Designing a nanobody against a CcdB family protein

The target is a CcdB family protein from an unclassified Mesorhizobium: MARFDVYQGDGPNLLLLDIQHDTFDYLDTRLVVPLMPVKGSPPAVQRLYPVFEIGGRRMLMATPLMSAVSARQLKKPISSLSGHRDEIISAIDFLQQGH

The starting nanobody, numbered sequentially along its chain, is: QVQLQESGGGLVQSGGSLRLSCAASRNDYFLYGSGWYRQAPGNQRELVASINAVGFKKYVDSVKGRFTISRDIAENTVYLQMNSLNPEDTAVYYCKGPFLYRDPAQDYWGKGTQVTVSS

Structure prediction before any mutation:
């Protein structure tokens, strides 16, 4: 498992984005952000809710809904958003710092 | 306005099964997490099951092992599979869900669906 890996979540349309730094891979938990399908007009086009294409689908990063999960529940990653590192970190920083 | 609509209730014999569904009235809202509540006559609403944004599930002890909450975020729908029903499960079942863009002045509850379990 690596930072920015994407995992299958609960049900067919929830993905989980791993945002925990690799230095902390030894912990029993991972900090993840849900990725949700975009339907209709995206509710947020702002820095806080970035949208990524994953497997041909547009997926919204629901940054305020980040949560810890058991590391054992994260199976094989299905993709990675490491190419979007700066946009992901910017969303997390915006949530935490307000700038 | 967003409204939640429950369906799937009805009359069932003890030991039977029902599947409840809860759908949002607008597809531009996210029903990413929800709780199922129930209310028997003369009682307060009580939490039965909940699921959060990352899929963590909780159940009240009386339904654990018999009820399963699930959802389909793309279809804006939350489900409650109810197995091994007994007469004490008789109640109006309501869904309640947080939305990503909730109007802070409104609670988002469904209208309820009646579940009646006969002995």

All structures and binding changes described here are computed predictions, not measurements.

What happens with tryptophan in place of Val54, in the binder's CDR2? It scores far below the starting design, which remains the reference, the best design so far. Valine nestles against the target's Leu16, Pro34, Ser67 and Val69, whereas the tryptophan variant cannot be placed reliably. This mostly hydrophobic site probably lacks room for the ring.

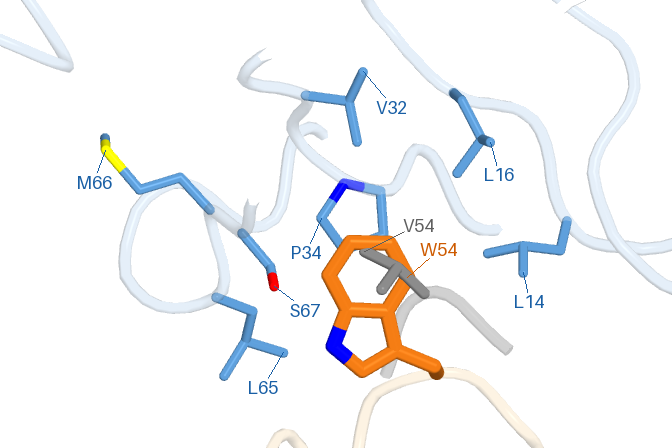
Tryptophan in place of Val54 near the target's Leu16, Pro34 and Ser67, with the old side chain gray, the new one orange and target residues blue. Each close-up shows one of several predicted models, with close polar atoms joined by dashes; some don't hold up in repeat predictions, and the text doesn't count them.

How about isoleucine in place of Phe56 in CDR2, with arginine in place of Pro104 in CDR3? The pair is predicted to improve binding and enters the reference. Ile56 grazes the target's Ala68, where phenylalanine had no lasting contact, and position 104 finds no steady partner either way. The binder's Tyr101 also leaves the target's Tyr49, so the contacts hardly explain the gain.

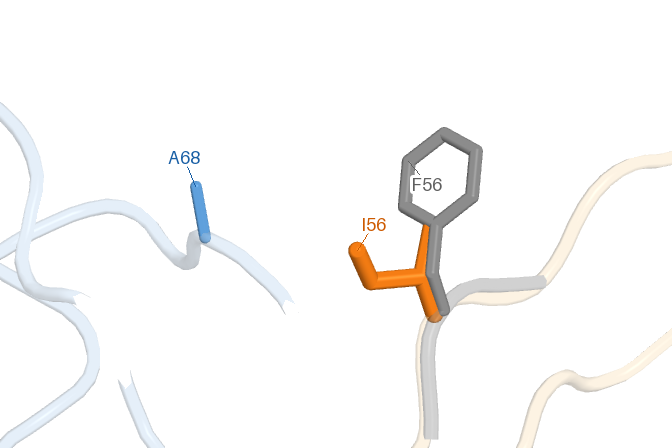
Isoleucine in place of Phe56, beside the target's Ala68.

What does asparagine in place of Tyr32 do in CDR1? Predicted binding is about the same, and the reference keeps tyrosine. Asparagine still meets the target's Leu65 but gives up Met36, while the binder's Tyr101 gains contact with the target's Pro43, perhaps in compensation.

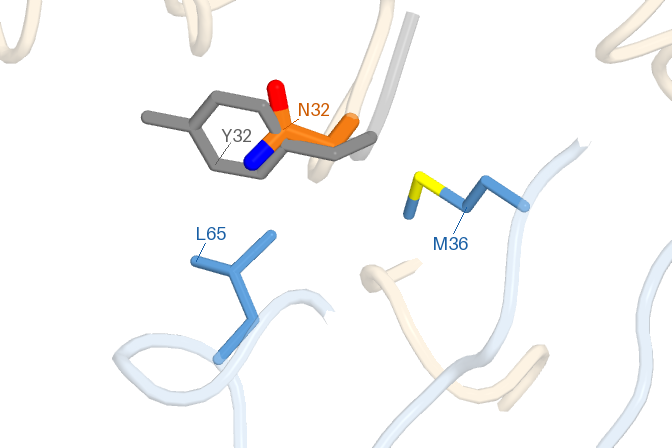
Asparagine in place of Tyr32, with the target's Met36 and Leu65.

What follows from glycine in place of Asn27 in CDR1 and serine in place of Asp103 in CDR3? This design is a poorer predicted binder and is set aside. Position 27 only brushes the target's Lys39 in either form. Asp103, however, lies against the target's Val45 and Tyr49 and hydrogen-bonds to the latter. The shorter serine keeps none of this, a plausible cause, although the trial does not separate the replacements.

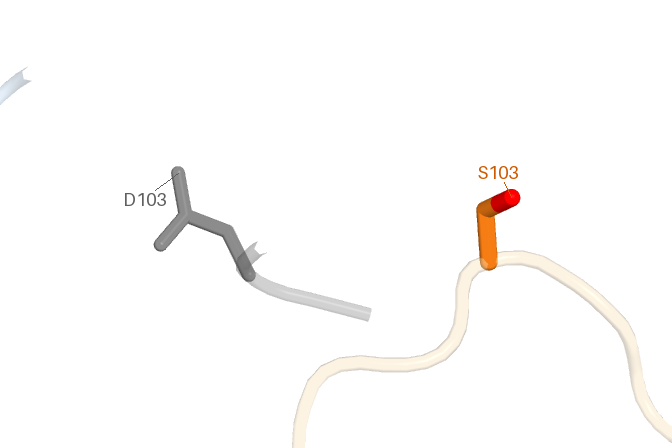
Serine in place of Asp103, with the old binder overlaid on the new pose.

How does CDR2 take tyrosine in place of Gly55 and arginine in place of Lys57? Together they are predicted to destabilize the complex greatly, and neither is kept. In the reference, Gly55 skims the target's Asp10 and Leu14, and Lys57 forms a salt bridge with that aspartate. The variant has no dependable bound arrangement. Arginine preserves the charge, so crowding by tyrosine is a reasonable suspicion.

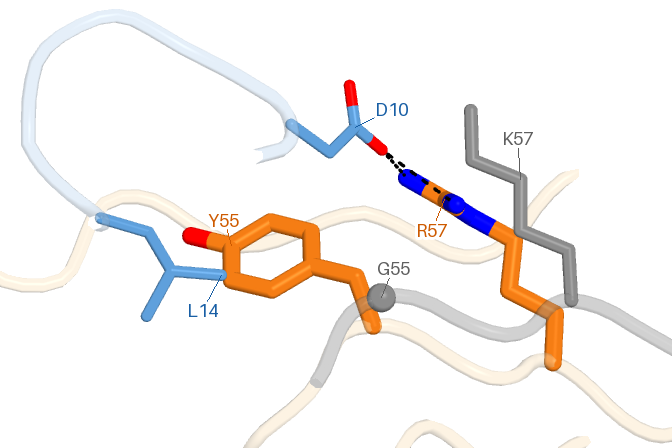
Tyrosine in place of Gly55 and arginine in place of Lys57, near the target's Asp10 and Leu14.

And aspartate in place of Gly55, with serine in place of Arg102 in CDR3? This scores far below the reference and is dropped. Arg102 had only a glancing contact with the target's Ala44, and again the variant's placement is uncertain. Both trials remove Gly55, suggesting that this spot needs glycine's smallness or backbone freedom, though neither tests it alone.

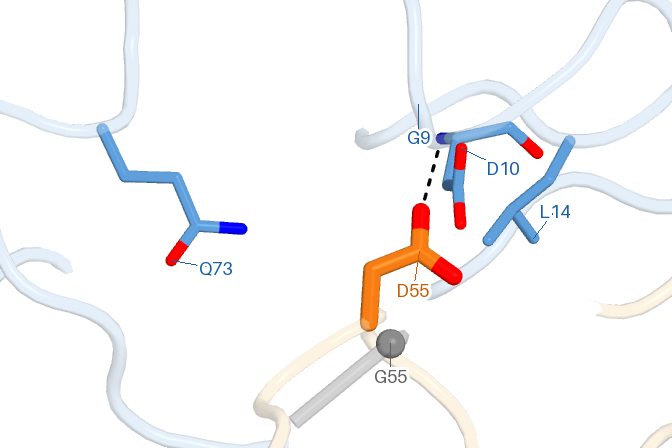
Aspartate in place of Gly55, near the target's Gly9, Asp10, Leu14 and Gln73.

What if CDR1 carries leucine in place of Phe30 and isoleucine in place of Tyr32? The combination is expected to enhance affinity and becomes the reference. Phe30 merely brushed the target's Pro37 and Lys39, whereas leucine settles against its Met36 and Lys39. Ile32 retains the target's Met36 and Leu65. The binder's Ile73 also gains the target's Pro37, and Asp103 meets the target's Ala44 and hydrogen-bonds to its backbone. The smaller pair may let the binder sit closer.

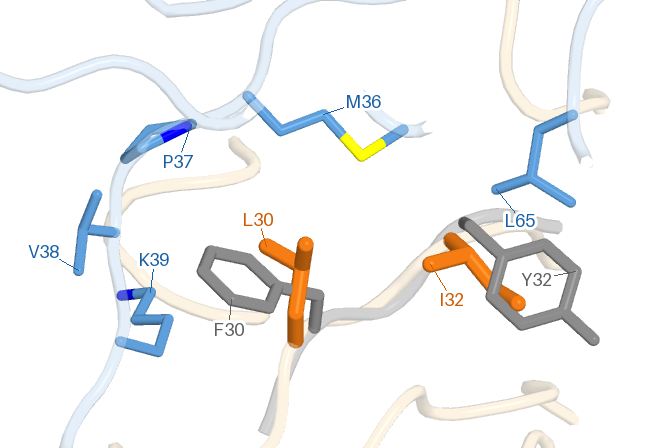
Leucine in place of Phe30 and isoleucine in place of Tyr32, with the target's Met36, Lys39 and Leu65.

Where do leucine in place of Ile32 and glycine in place of Arg102 lead? They are predicted to impair binding, so the reference stands. Leucine keeps the target's Met36 and Leu65, but glycine loses arginine's faint contacts with the target's loop from Ser41 to Ala44. The contacts just gained by the binder's Ile73 and Asp103 also vanish. Either replacement could be responsible.

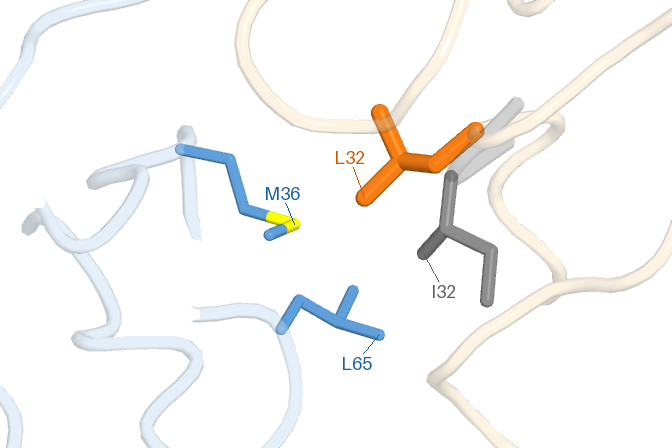
Leucine in place of Ile32, beside the target's Met36 and Leu65.

What if leucine in place of Ile32 comes instead with phenylalanine in place of Ile56? The result is a much poorer predicted binder and is discarded. Position 32 keeps its partners, but Phe56 loses light contact with the target's Ser67, Ala68 and Val69, and the binder's Leu30 slips off the target's Met36. Leu32 features in both setbacks, hinting that branching matters here.

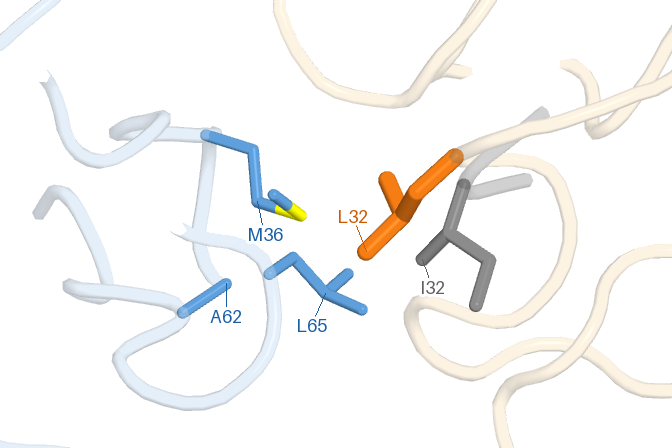
Leucine in place of Ile32, with the target's Met36, Ala62 and Leu65.

How do threonine in place of Val54 and tryptophan in place of Ile56 fare? They score below the reference and are not retained. Threonine, shaped like valine, stays against the target's Leu16 and Pro34 and hydrogen-bonds to Ser67, but loses Val32 and Val69. Tryptophan finds no steady partner. The new polar bond apparently cannot repay the hydrophobic contact lost across both positions.

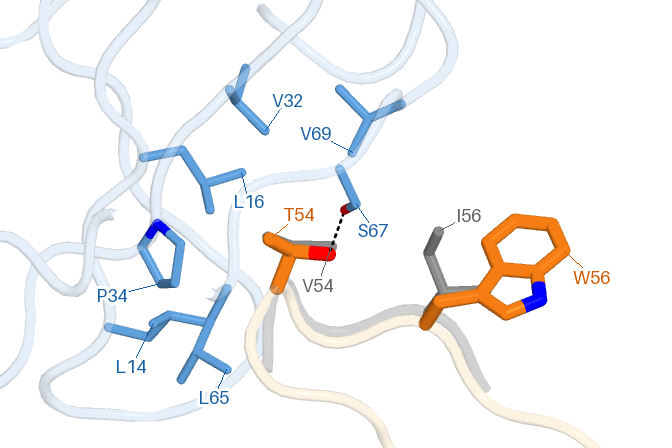
Threonine in place of Val54 and tryptophan in place of Ile56, near the target's Leu16, Pro34, Ser67 and Val69.

What about leucine in place of Val54, alone? It is expected to reduce affinity sharply, and valine stays. Valine fits among the target's Leu16, Val32, Pro34, Ser67 and Val69, while leucine yields no trustworthy pose. Since both are hydrophobic, size and shape are the likely issue.

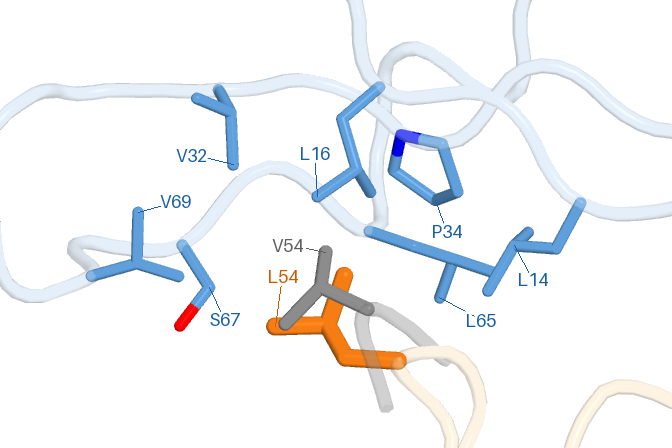
Leucine in place of Val54, among the target's Leu16, Val32, Pro34, Ser67 and Val69.

What comes of glycine in place of Arg102 with isoleucine in place of Ala105, both in CDR3? They are predicted to stabilize the complex, and both are carried forward. Ile105 reaches the target's Leu65, where alanine had no regular contact, and Gly102 just grazes the target's Pro43. The added hydrophobic contact is a plausible explanation, but isoleucine is not tested alone.

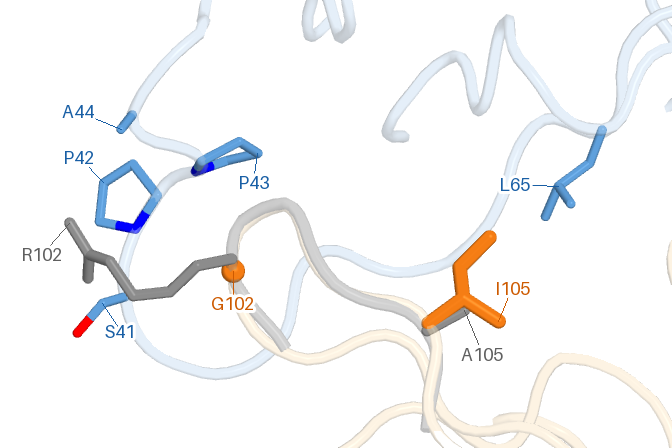
Glycine in place of Arg102 and isoleucine in place of Ala105, with the target's Pro43 and Leu65.

How does tyrosine in place of Leu30 compare? It gives a better predicted binder, the new reference. Tyrosine keeps the target's Met36 and Lys39, extends to Val38 and Leu60, and hydrogen-bonds to the Lys39 backbone. A broad ring with a polar tip seems suited to this mix of hydrophobic side chains and exposed backbone. In the binder's framework, Asp72 gains a hydrogen bond to the target's Asn13, and Ile73 gains contact with the target's Met36 and a backbone hydrogen bond to Lys39. The binder's Asp103 does lose a hydrogen bond to the target's Val45 backbone.

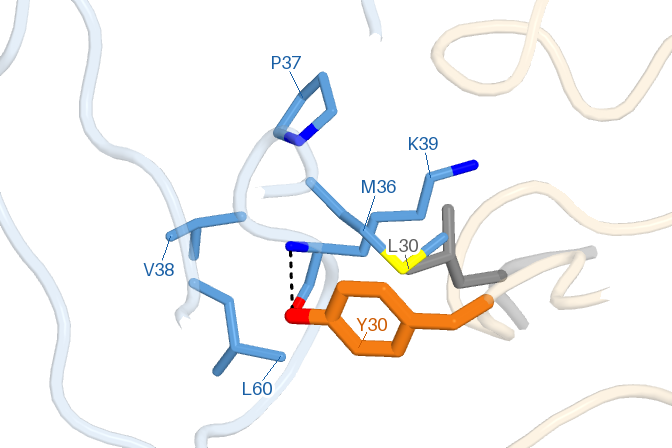
Tyrosine in place of Leu30, with the target's Met36, Val38, Lys39 and Leu60.

What is the effect of valine in place of Tyr30, with glycine in place of Asn52 in CDR2? The pair is predicted to impair binding severely and is rejected. Valine touches the target's Met36 and Lys39 but lacks Val38, Leu60 and the hydrogen bond. Glycine loses a slight contact with the target's Ser67. The binder's Asn27 also stops hydrogen-bonding to the target's Lys39, and Ile73 parts from the target's Asn13 and Met36.

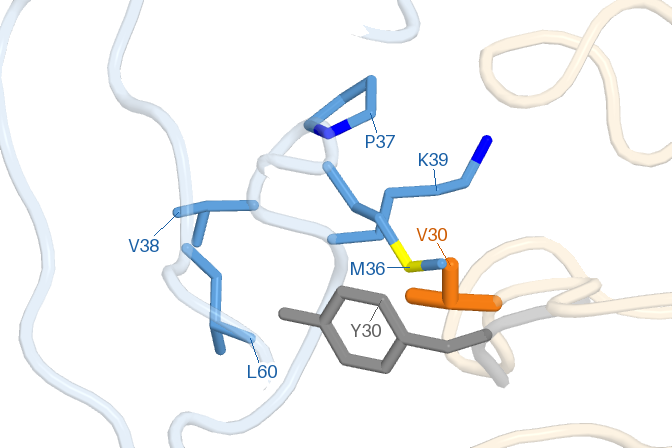
Valine in place of Tyr30, near the target's Met36, Val38, Lys39 and Leu60.

And phenylalanine in place of Tyr30, with glutamate in place of Asn52? This scores far below the reference, which is unchanged. The ring holds the target's Met36, Val38 and Leu60 but loses Lys39, hydrogen bond included, and the binder's Asn27 and Ile73 suffer the same losses as before. Asp103 regains its bond to the target's Val45. Tyrosine's hydroxyl may matter, but both trials also replace Asn52, and Glu52, still skimming the target's Ser67, could share the blame.

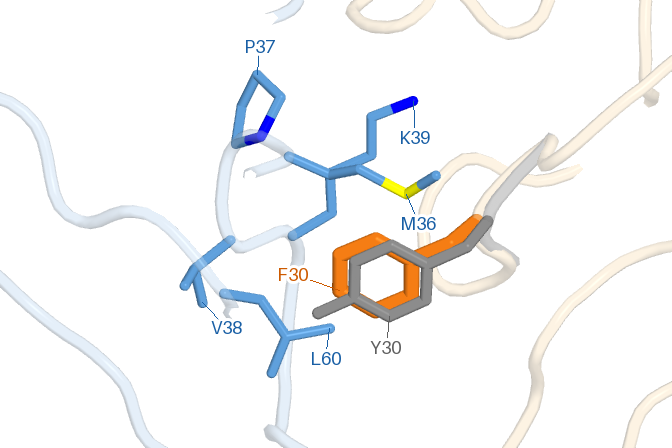
Phenylalanine in place of Tyr30, near the target's Met36, Val38, Lys39 and Leu60.

What does leucine in place of Val54 do in the present reference? It is predicted to destabilize the complex greatly, so valine remains. This time leucine does lodge against the target's Leu16, Val32, Pro34 and Ser67, but both it and the binder's Ile56 lose the target's Val69. The binder's Asn27 and Ile73 lose the target's Lys39 and Asn13, respectively. The longer side chain may nudge the binder out of position.

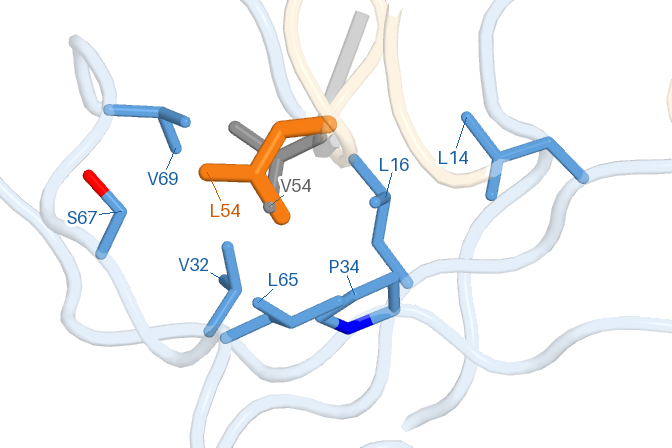
Leucine in place of Val54, with the target's Leu16, Val32, Pro34, Ser67 and Val69.

The best design overall carries Tyr30, Ile32, Ile56, Gly102, Arg104 and Ile105. It scores far above the start, with a confidently predicted interface: QVQLQESGGGLVQSGGSLRLSCAASRNDYYLIGSGWYRQAPGNQRELVASINAVGIKKYVDSVKGRFTISRDIAENTVYLQMNSLNPEDTAVYYCKGPFLYGDRIQDYWGKGTQVTVSS

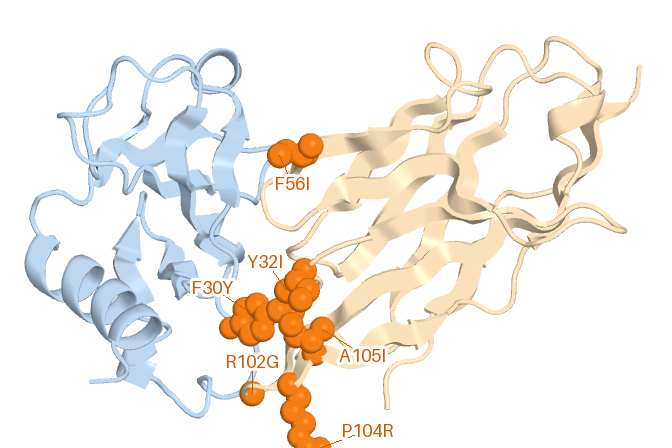
The final complex, with the target pale blue, the binder pale orange and side chains that differ from the start as orange spheres.

What, then, does this target want from a binder? The predictions favor a compact hydrophobic valine at 54, seated among the target's Leu16, Val32, Pro34, Ser67 and Val69. Beside it they favor glycine at 55, isoleucine at 56 and a lysine at 57 paired with the target's Asp10. In CDR1 they favor tyrosine at 30 and isoleucine at 32, flanking the target's Met36. In CDR3, the favored design keeps Leu100 and Asp103 by the target's Tyr49 and Val45, and includes Gly102 with Ile105, although the latter is not among the final firm contacts. Framework residues Asp72, Ile73, Ala74 and Asn76 add support around the target's Asn13 and Lys39.

Most clearly, the predictions argue against larger side chains at 54. On the weaker evidence of paired replacements, they also discourage threonine at 54, aromatic rings at 56, leucine at 32, and giving up Asn52, Gly55 or Asp103.